Biochemist: This site has a phenylalanine on a target loop, lying against the binder's last helix. The target is a Lon N-terminal domain-containing protein from Colwelliaceae.

Target sequence: MNIPVFPLPIYLLPGGITRLRIFEQRYLNMVKNARNTDGFVISLYRADKSEYVGRWGSWVEIIDFQLGQDNVLVIDVKCNELVLIDDFQRNDENLLLARKQSMQHWPETKHTDETRIFSEQLKRFFSANSDLNELYKQEFVDQPNWVCARWLELFPISIEDKNHFAEAQSVDDAIEFLTAVIIDEKRIEKYL

Starting minibinder, our first baseline: MSLLEELKKKAEEAKEKNDYLSMIQVANAGMDLEKEDRKEFKKKLRELFSDPIFQFIISAMRNF

A model of the two together, with the target as the first chain:
Amino acid sequence: MNIPVFPLPIYLLPGGITRLRIFEQRYLNMVKNARNTDGFVISLYRADKSEYVGRWGSWVEIIDFQLGQDNVLVIDVKCNELVLIDDFQRNDENLLLARKQSMQHWPETKHTDETRIFSEQLKRFFSANSDLNELYKQEFVDQPNWVCARWLELFPISIEDKNHFAEAQSVDDAIEFLTAVIIDEKRIEKYL
Amino acid sequence: MSLLEELKKKAEEAKEKNDYLSMIQVANAGMDLEKEDRKEFKKKLRELFSDPIFQFIISAMRNF
Repeated sequence: MNIPVFPLPIYLLPGGITRLRIFEQRYLNMVKNARNTDGFVISLYRADKSEYVGRWGSWVEIIDFQLGQDNVLVIDVKCNELVLIDDFQRNDENLLLARKQSMQHWPETKHTDETRIFSEQLKRFFSANSDLNELYKQEFVDQPNWVCARWLELFPISIEDKNHFAEAQSVDDAIEFLTAVIIDEKRIEKYL
Repeated sequence: MSLLEELKKKAEEAKEKNDYLSMIQVANAGMDLEKEDRKEFKKKLRELFSDPIFQFIISAMRNF
């Protein structure tokens, strides 16, 4: 089954939500055609390479539509799952299309002492940031995977790390990374 | 225009619009810069944004 692919410098893991401004006609038409459950795939690309298309992507659904003050279409999208993408082709409008296949991400995990600290700090971060509060109408701080994913989307990390943390077996590495940044540095309390 | 200058321009635009989602995205794109350019870009971000929360987020940018 062919699905539209939107290459963007945006990192979304399952449960992640972001806001997109849509300018180009091919993507305006994509949004019109994806009006129900089809959605599209965001393919993370490197900012220094305009033609990079990765082997995985964030399969998103559109959860809100609005017009910006400048009459630009604004959509909110939610990543429900990651997918593998291949068999790339372009249609008449130069819209990238691909075949998608199911991709596993992190298995369910239980909270540890560390991930409970991540949850507490994430709640404080969201409370201090109205943009994120408005975007995330529900917060799943009792789910370690959700919490870790939200932090990884916020921190500026390398493309190699972004690709690694999209892999199914990477959750322990993500916890180790977040421990080093959030707990061992003790920086978030200083800034909040 | 170099990637560094392009990202500096995008950071300035995000600051003018007070767009924190764009600020986070631009900081993440800065991780694609080579080491010396990344140092300069991190300094630029710290100068543009006084918000303590954003300062914390960009403090995780590795200089290497």

Structural biologist: That residue is F155. All structures here are computed, and each binding change reflects a model's rating of the interface, not a measurement. I'll use "position" for the binder and names like F155 for the target.

Biochemist: I'm considering I to L at position 24, in helix 2, where isoleucine rests on L154. Better or worse?

Structural biologist: Worse; predicted binding drops. Leucine only grazes L154, and position 28 loses its hydrogen bond to the F155 backbone. Isoleucine's branching probably fits better.

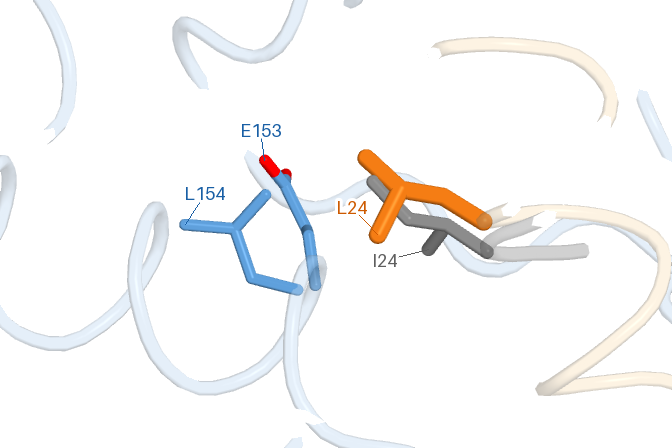
Position 24, I to L, near E153 and L154, with the old side chain gray, the new orange and target residues blue. In every panel, a dashed line is a polar contact in that particular model; the text follows the consensus of the predictions, so the two can differ.

Biochemist: Can I safely order L to D at position 21, P to M at 52 and F to W at 56? The originals touch L135, Y191, and a hydrophobic patch around F155, respectively.

Structural biologist: No, binding likely plummets. The model cannot place this mutant reliably. A charge beside L135 or an oversized ring could be responsible.

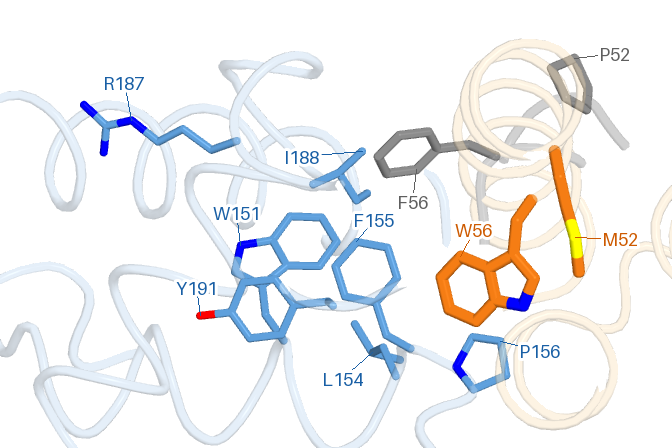
F to W at 56 and P to M at 52, near W151, F155 and Y191.

Biochemist: Judge Y to F at position 20, in helix 2, where tyrosine brushes N129 and D131. Does binding drop?

Structural biologist: No, it climbs in the prediction. Phenylalanine nestles against F125, N129 and L132, and its backbone hydrogen-bonds to D131. Shedding the hydroxyl probably suits this largely greasy spot. This becomes the baseline.

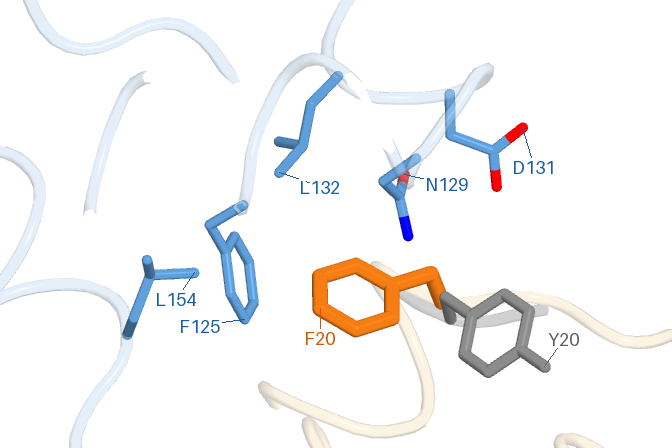
Y to F at 20, near F125, N129, D131 and L132.

Biochemist: Does F to L at position 56, in helix 4, push affinity up or down? The ring now meets F155, I182 and I188.

Structural biologist: Down, by prediction. Leucine touches W151, F155 and V181, but position 57 leaves L154 and position 28 loses its F155 bond. The smaller side chain may reseat this particular binder unfavorably.

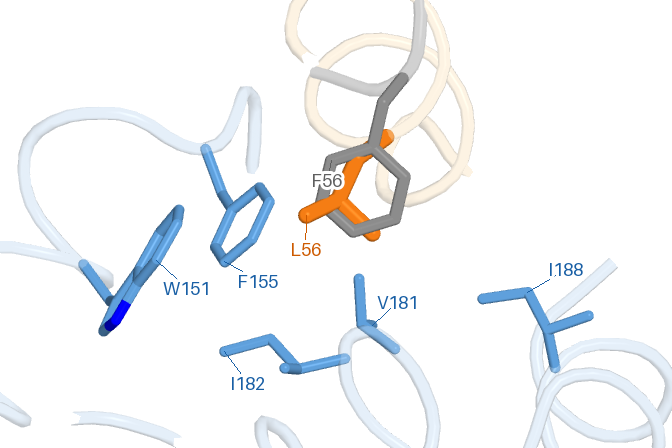
F to L at 56, near W151, F155 and V181.

Biochemist: Explain the effect of F to I at position 20, M to V at 31 and R to F at 62. Position 20 sits against F125, 31 covers P156 through S158, and 62 skims Y191.

Structural biologist: They erode predicted binding. Positions 20 and 31 keep their packing partners, but hydrogen bonds to D131, F155 and A47 vanish, and 62 has no stable partner. The smaller side chains may fit less snugly, though no mutation is isolated.

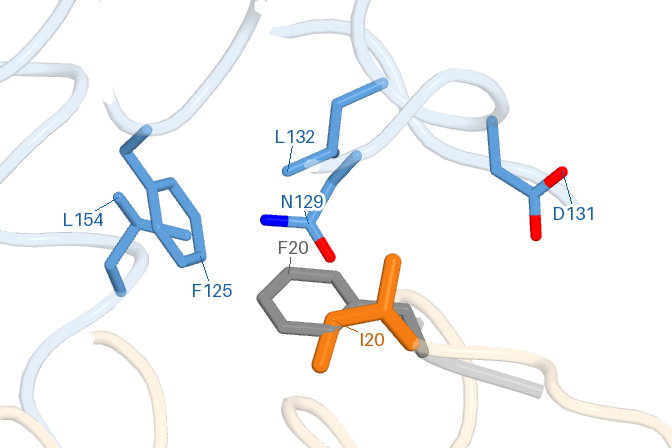
F to I at 20, near F125, N129 and L132.

Biochemist: Do I to Y at position 24, A to N at 27 and A to F at 29 make the binder less effective? The isoleucine contacts L154; the alanines graze P156 and A47.

Structural biologist: Yes, far less effective in the model, with no dependable arrangement. Three larger side chains may crowd helix 2 off the target.

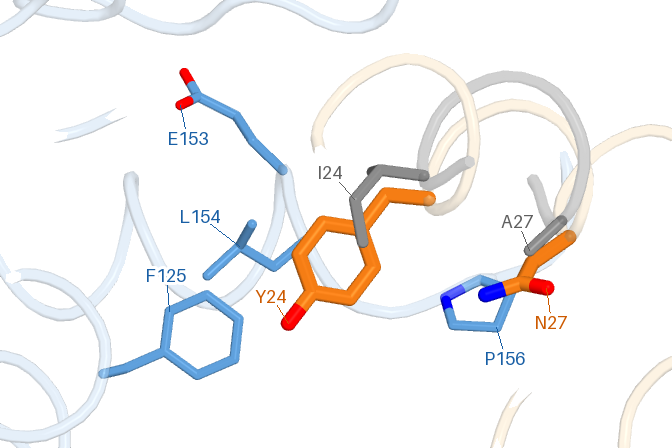
I to Y at 24 and A to N at 27, overlaid on the earlier pose near L154 and P156.

Biochemist: Should I order E to D at position 6, S to W at 59 and R to Y at 62? The glutamate pairs with K49; the others lightly touch I188 and Y191.

Structural biologist: Predicted binding is far worse, and the placement is uncertain. Shortening a salt-bridging side chain or adding bulk to helix 4 might explain it.

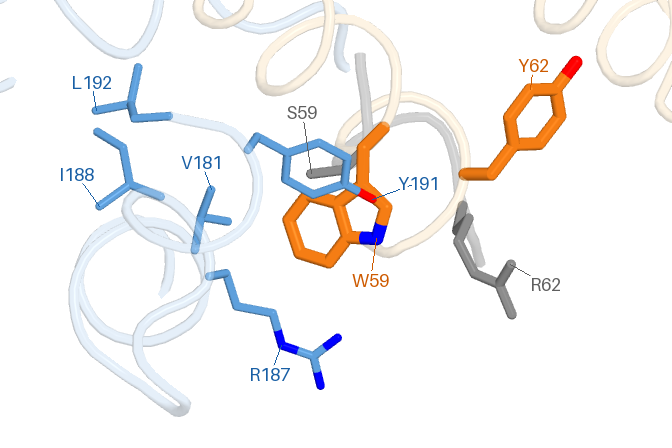
S to W at 59 and R to Y at 62, near R187, I188 and Y191.

Biochemist: Is binding safe with F to Y at position 20, F to L at 56 and M to Q at 61? These lean on F125, F155 and P156, respectively.

Structural biologist: No, it likely falls steeply, with no trustworthy complex emerging. The first two mutations are each unfavorable alone at this stage, and glutamine may weaken the nonpolar contact with P156.

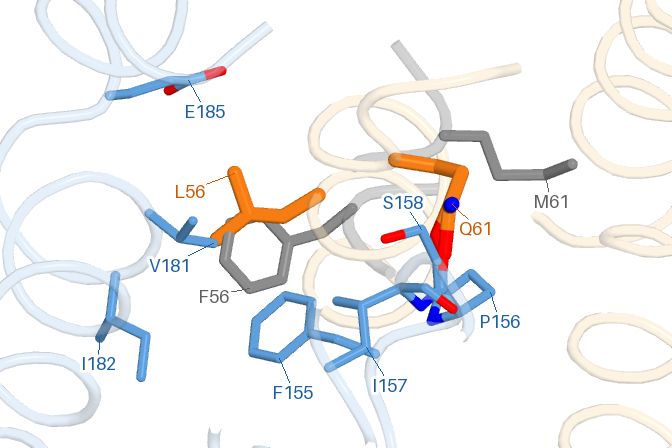
F to L at 56 and M to Q at 61, near F155, P156 and I182.

Biochemist: Judge N to V at position 28, I to W at 53 and F to Y at 56. The asparagine hydrogen-bonds to K162 and the F155 backbone; the others touch F125 and F155. Does binding drop?

Structural biologist: Yes, sharply in the prediction, and the docking is unreliable. Lost hydrogen bonds and added bulk are both plausible causes.

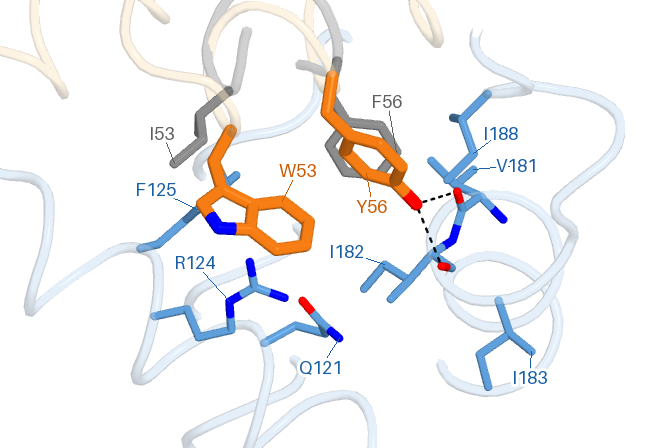
F to Y at 56 and I to W at 53, near F125, I182 and I188.

Biochemist: And N to V at position 28 alone, where asparagine also rests on P156: up or down?

Structural biologist: Far down, the model predicts, again without a credible pose. This mutation alone could account for the preceding drop. Valine's side chain cannot hydrogen-bond, so it probably leaves the loop backbone and K162 unpartnered.

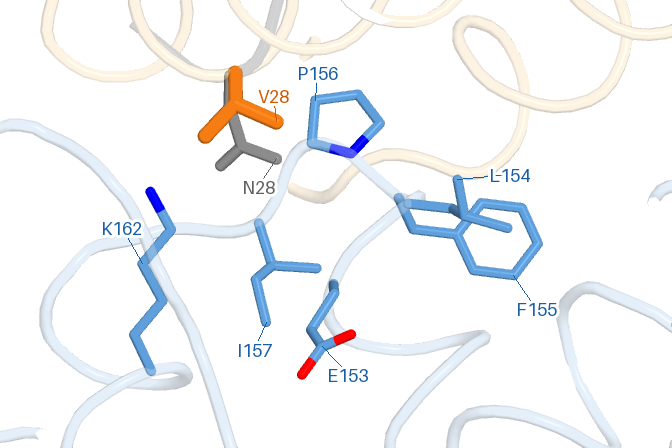
N to V at 28, overlaid on the earlier pose near F155, P156 and K162.

Biochemist: How does F to P at position 64 change binding? That terminal residue has no lasting target contact.

Structural biologist: It leaves predicted binding about as is. Proline makes no lasting contact either, presumably why it matters little. The baseline stays.

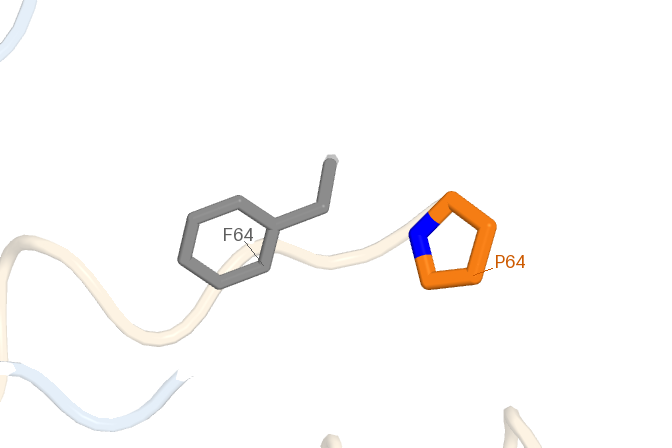
F to P at 64, with the old binder overlaid on the new pose and no target residue close enough to draw.

Biochemist: Do L to K at position 3, F to N at 20 and F to V at 64 make it less effective? Position 3 touches A47 and D48, 20 meets F125 and L132, and 64 is free.

Structural biologist: Yes, less effective by prediction. Lysine disengages and valine stays free. Asparagine hydrogen-bonds to N129 and D131 but abandons F125 and L132, and position 28's F155 bond goes. The new polar contacts seemingly cannot replace what is lost.

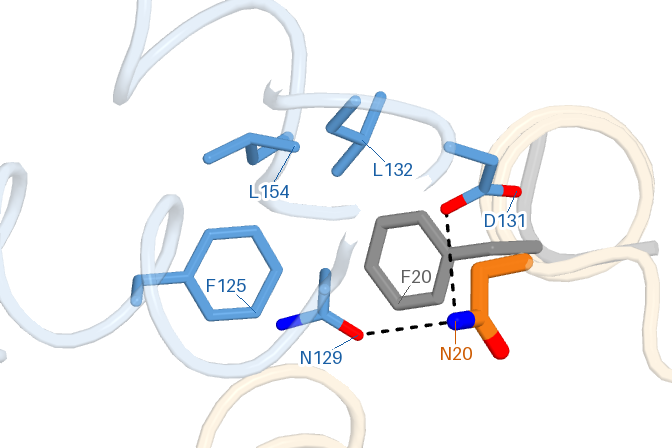
F to N at 20, near F125, N129 and D131.

Biochemist: I'm weighing M to R at position 31, N to Y at 63 and F to I at 64. Only the methionine engages the target, along P156 through S158. Better or worse?

Structural biologist: Worse; modelled binding drops. Arginine hydrogen-bonds to the P156 backbone, tyrosine reaches V181 and R187, and isoleucine finds F177. But position 28 loses its F155 bond and 32 lets go of R46 and A47, which may outweigh the gains.

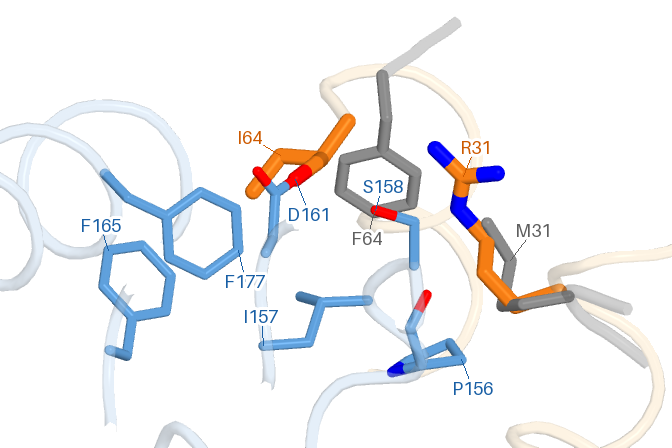
M to R at 31 and F to I at 64, near P156, S158 and F177.

Biochemist: Can I order L to F at position 3, K to F at 44 and A to V at 60 without losing binding? Position 3 meets A47 and D48, 44 has no partner, and 60 faces F155 and V181.

Structural biologist: Yes, predicted binding improves, making this the baseline. The partners are unchanged, so contacts don't explain the gain. Valine may fill its hydrophobic niche better, but no single mutation can take credit.

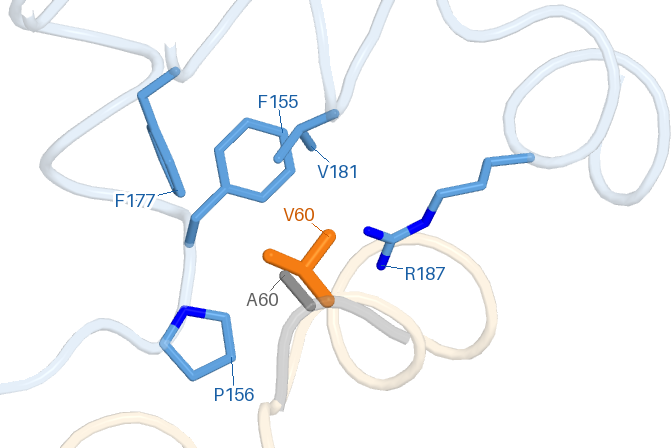
A to V at 60, near F155, F177 and V181.

Biochemist: Judge A to R at position 29, M to L at 31 and I to L at 57. Position 29 brushes A47, 31 covers P156 and I157, and 57 meets F125, L154 and F155. Does binding drop?

Structural biologist: Yes, heavily in the model. All three keep their partners and 57 adds W151, yet position 28 loses its F155 bond and 20 stops packing against D131. Those losses suggest a shifted fit but hardly explain so large a drop.

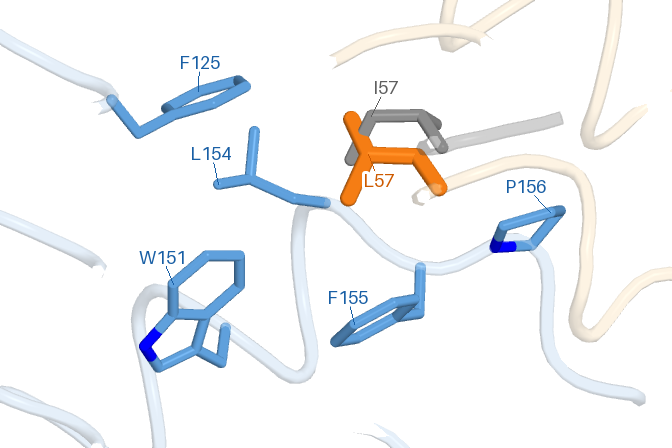
I to L at 57, near F125, W151, L154 and F155.

Biochemist: Up or down for L to I at position 21, N to Q at 28 and I to S at 53? Position 21 touches T18, R19 and L135; 28 bonds to F155, I157 and K162; 53 meets F125 and A128.

Structural biologist: Up, by prediction, so all three enter the baseline. Isoleucine contacts D131 and L135. Glutamine hydrogen-bonds to K162 and the E153 and F155 backbones. Serine retains F125 and bonds to N129, while position 25 gains a bond to the R19 backbone. This polar network may help, though the contributions are inseparable.

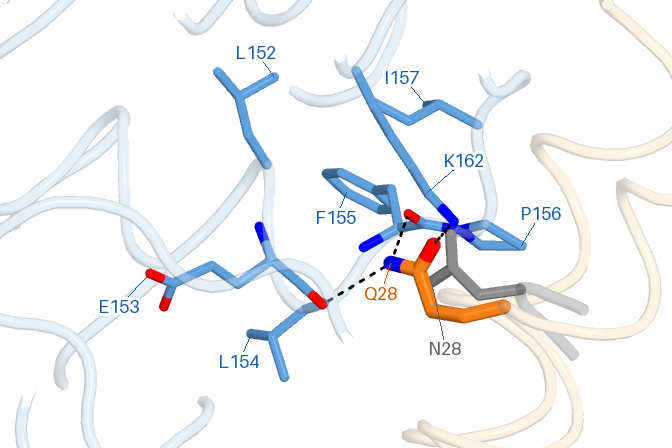
N to Q at 28, near E153, F155 and K162.

Biochemist: How does F to L at position 56 affect this baseline, where the ring meets W151, F155, I188 and Y191?

Structural biologist: It leaves predicted binding about as is, so phenylalanine stays. Leucine contacts F155, R187, I188, Y191 and L192, and position 60 gains R187. The same mutation hurts the earlier baseline, so the intervening changes apparently make leucine tolerable.

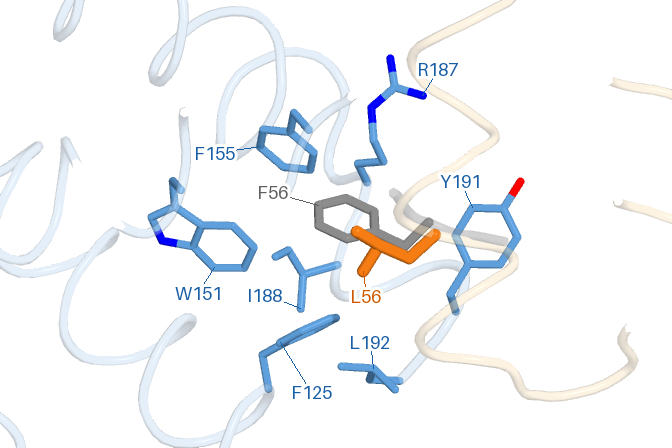
F to L at 56, near F155, I188 and Y191.

Biochemist: Which design comes out best?

Structural biologist: The current baseline, with a confidently modelled interface and far better predicted binding than the start: MSFLEELKKKAEEAKEKNDFISMIQVAQAGMDLEKEDRKEFKKFLRELFSDPSFQFIISVMRNF

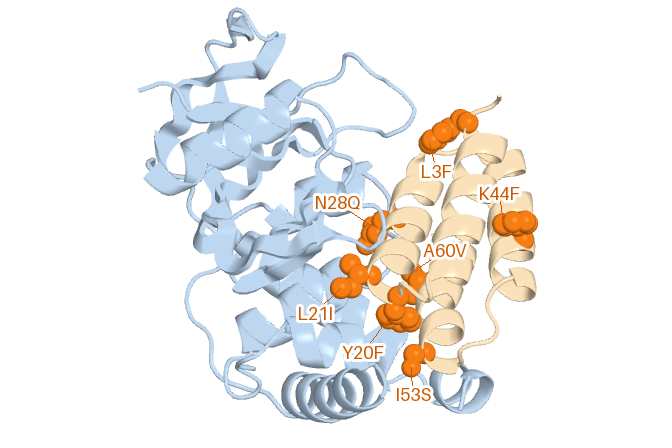
The final complex, with the target pale blue, the binder pale orange and side chains changed from the start as orange spheres.

Biochemist: So what does this target want?

Structural biologist: The predictions favor an amide at position 28, asparagine or glutamine, bonding to K162 and the F155 backbone. Around it they favor hydrophobic packing: phenylalanine at 20 against F125 and L132, isoleucine at 24 against L154, and methionine at 31 on P156. Helix 4 covers F155 with phenylalanine at 56, isoleucine at 57 and valine at 60; leucine at 56 depends on context.

They disfavor valine at 28, leucine at 24 and tyrosine at 20. Added bulk at several interface positions at once also fares badly, though the individual culprits are unknown. Extra contacts elsewhere do not rescue any mutant seen to lose the F155 backbone bond.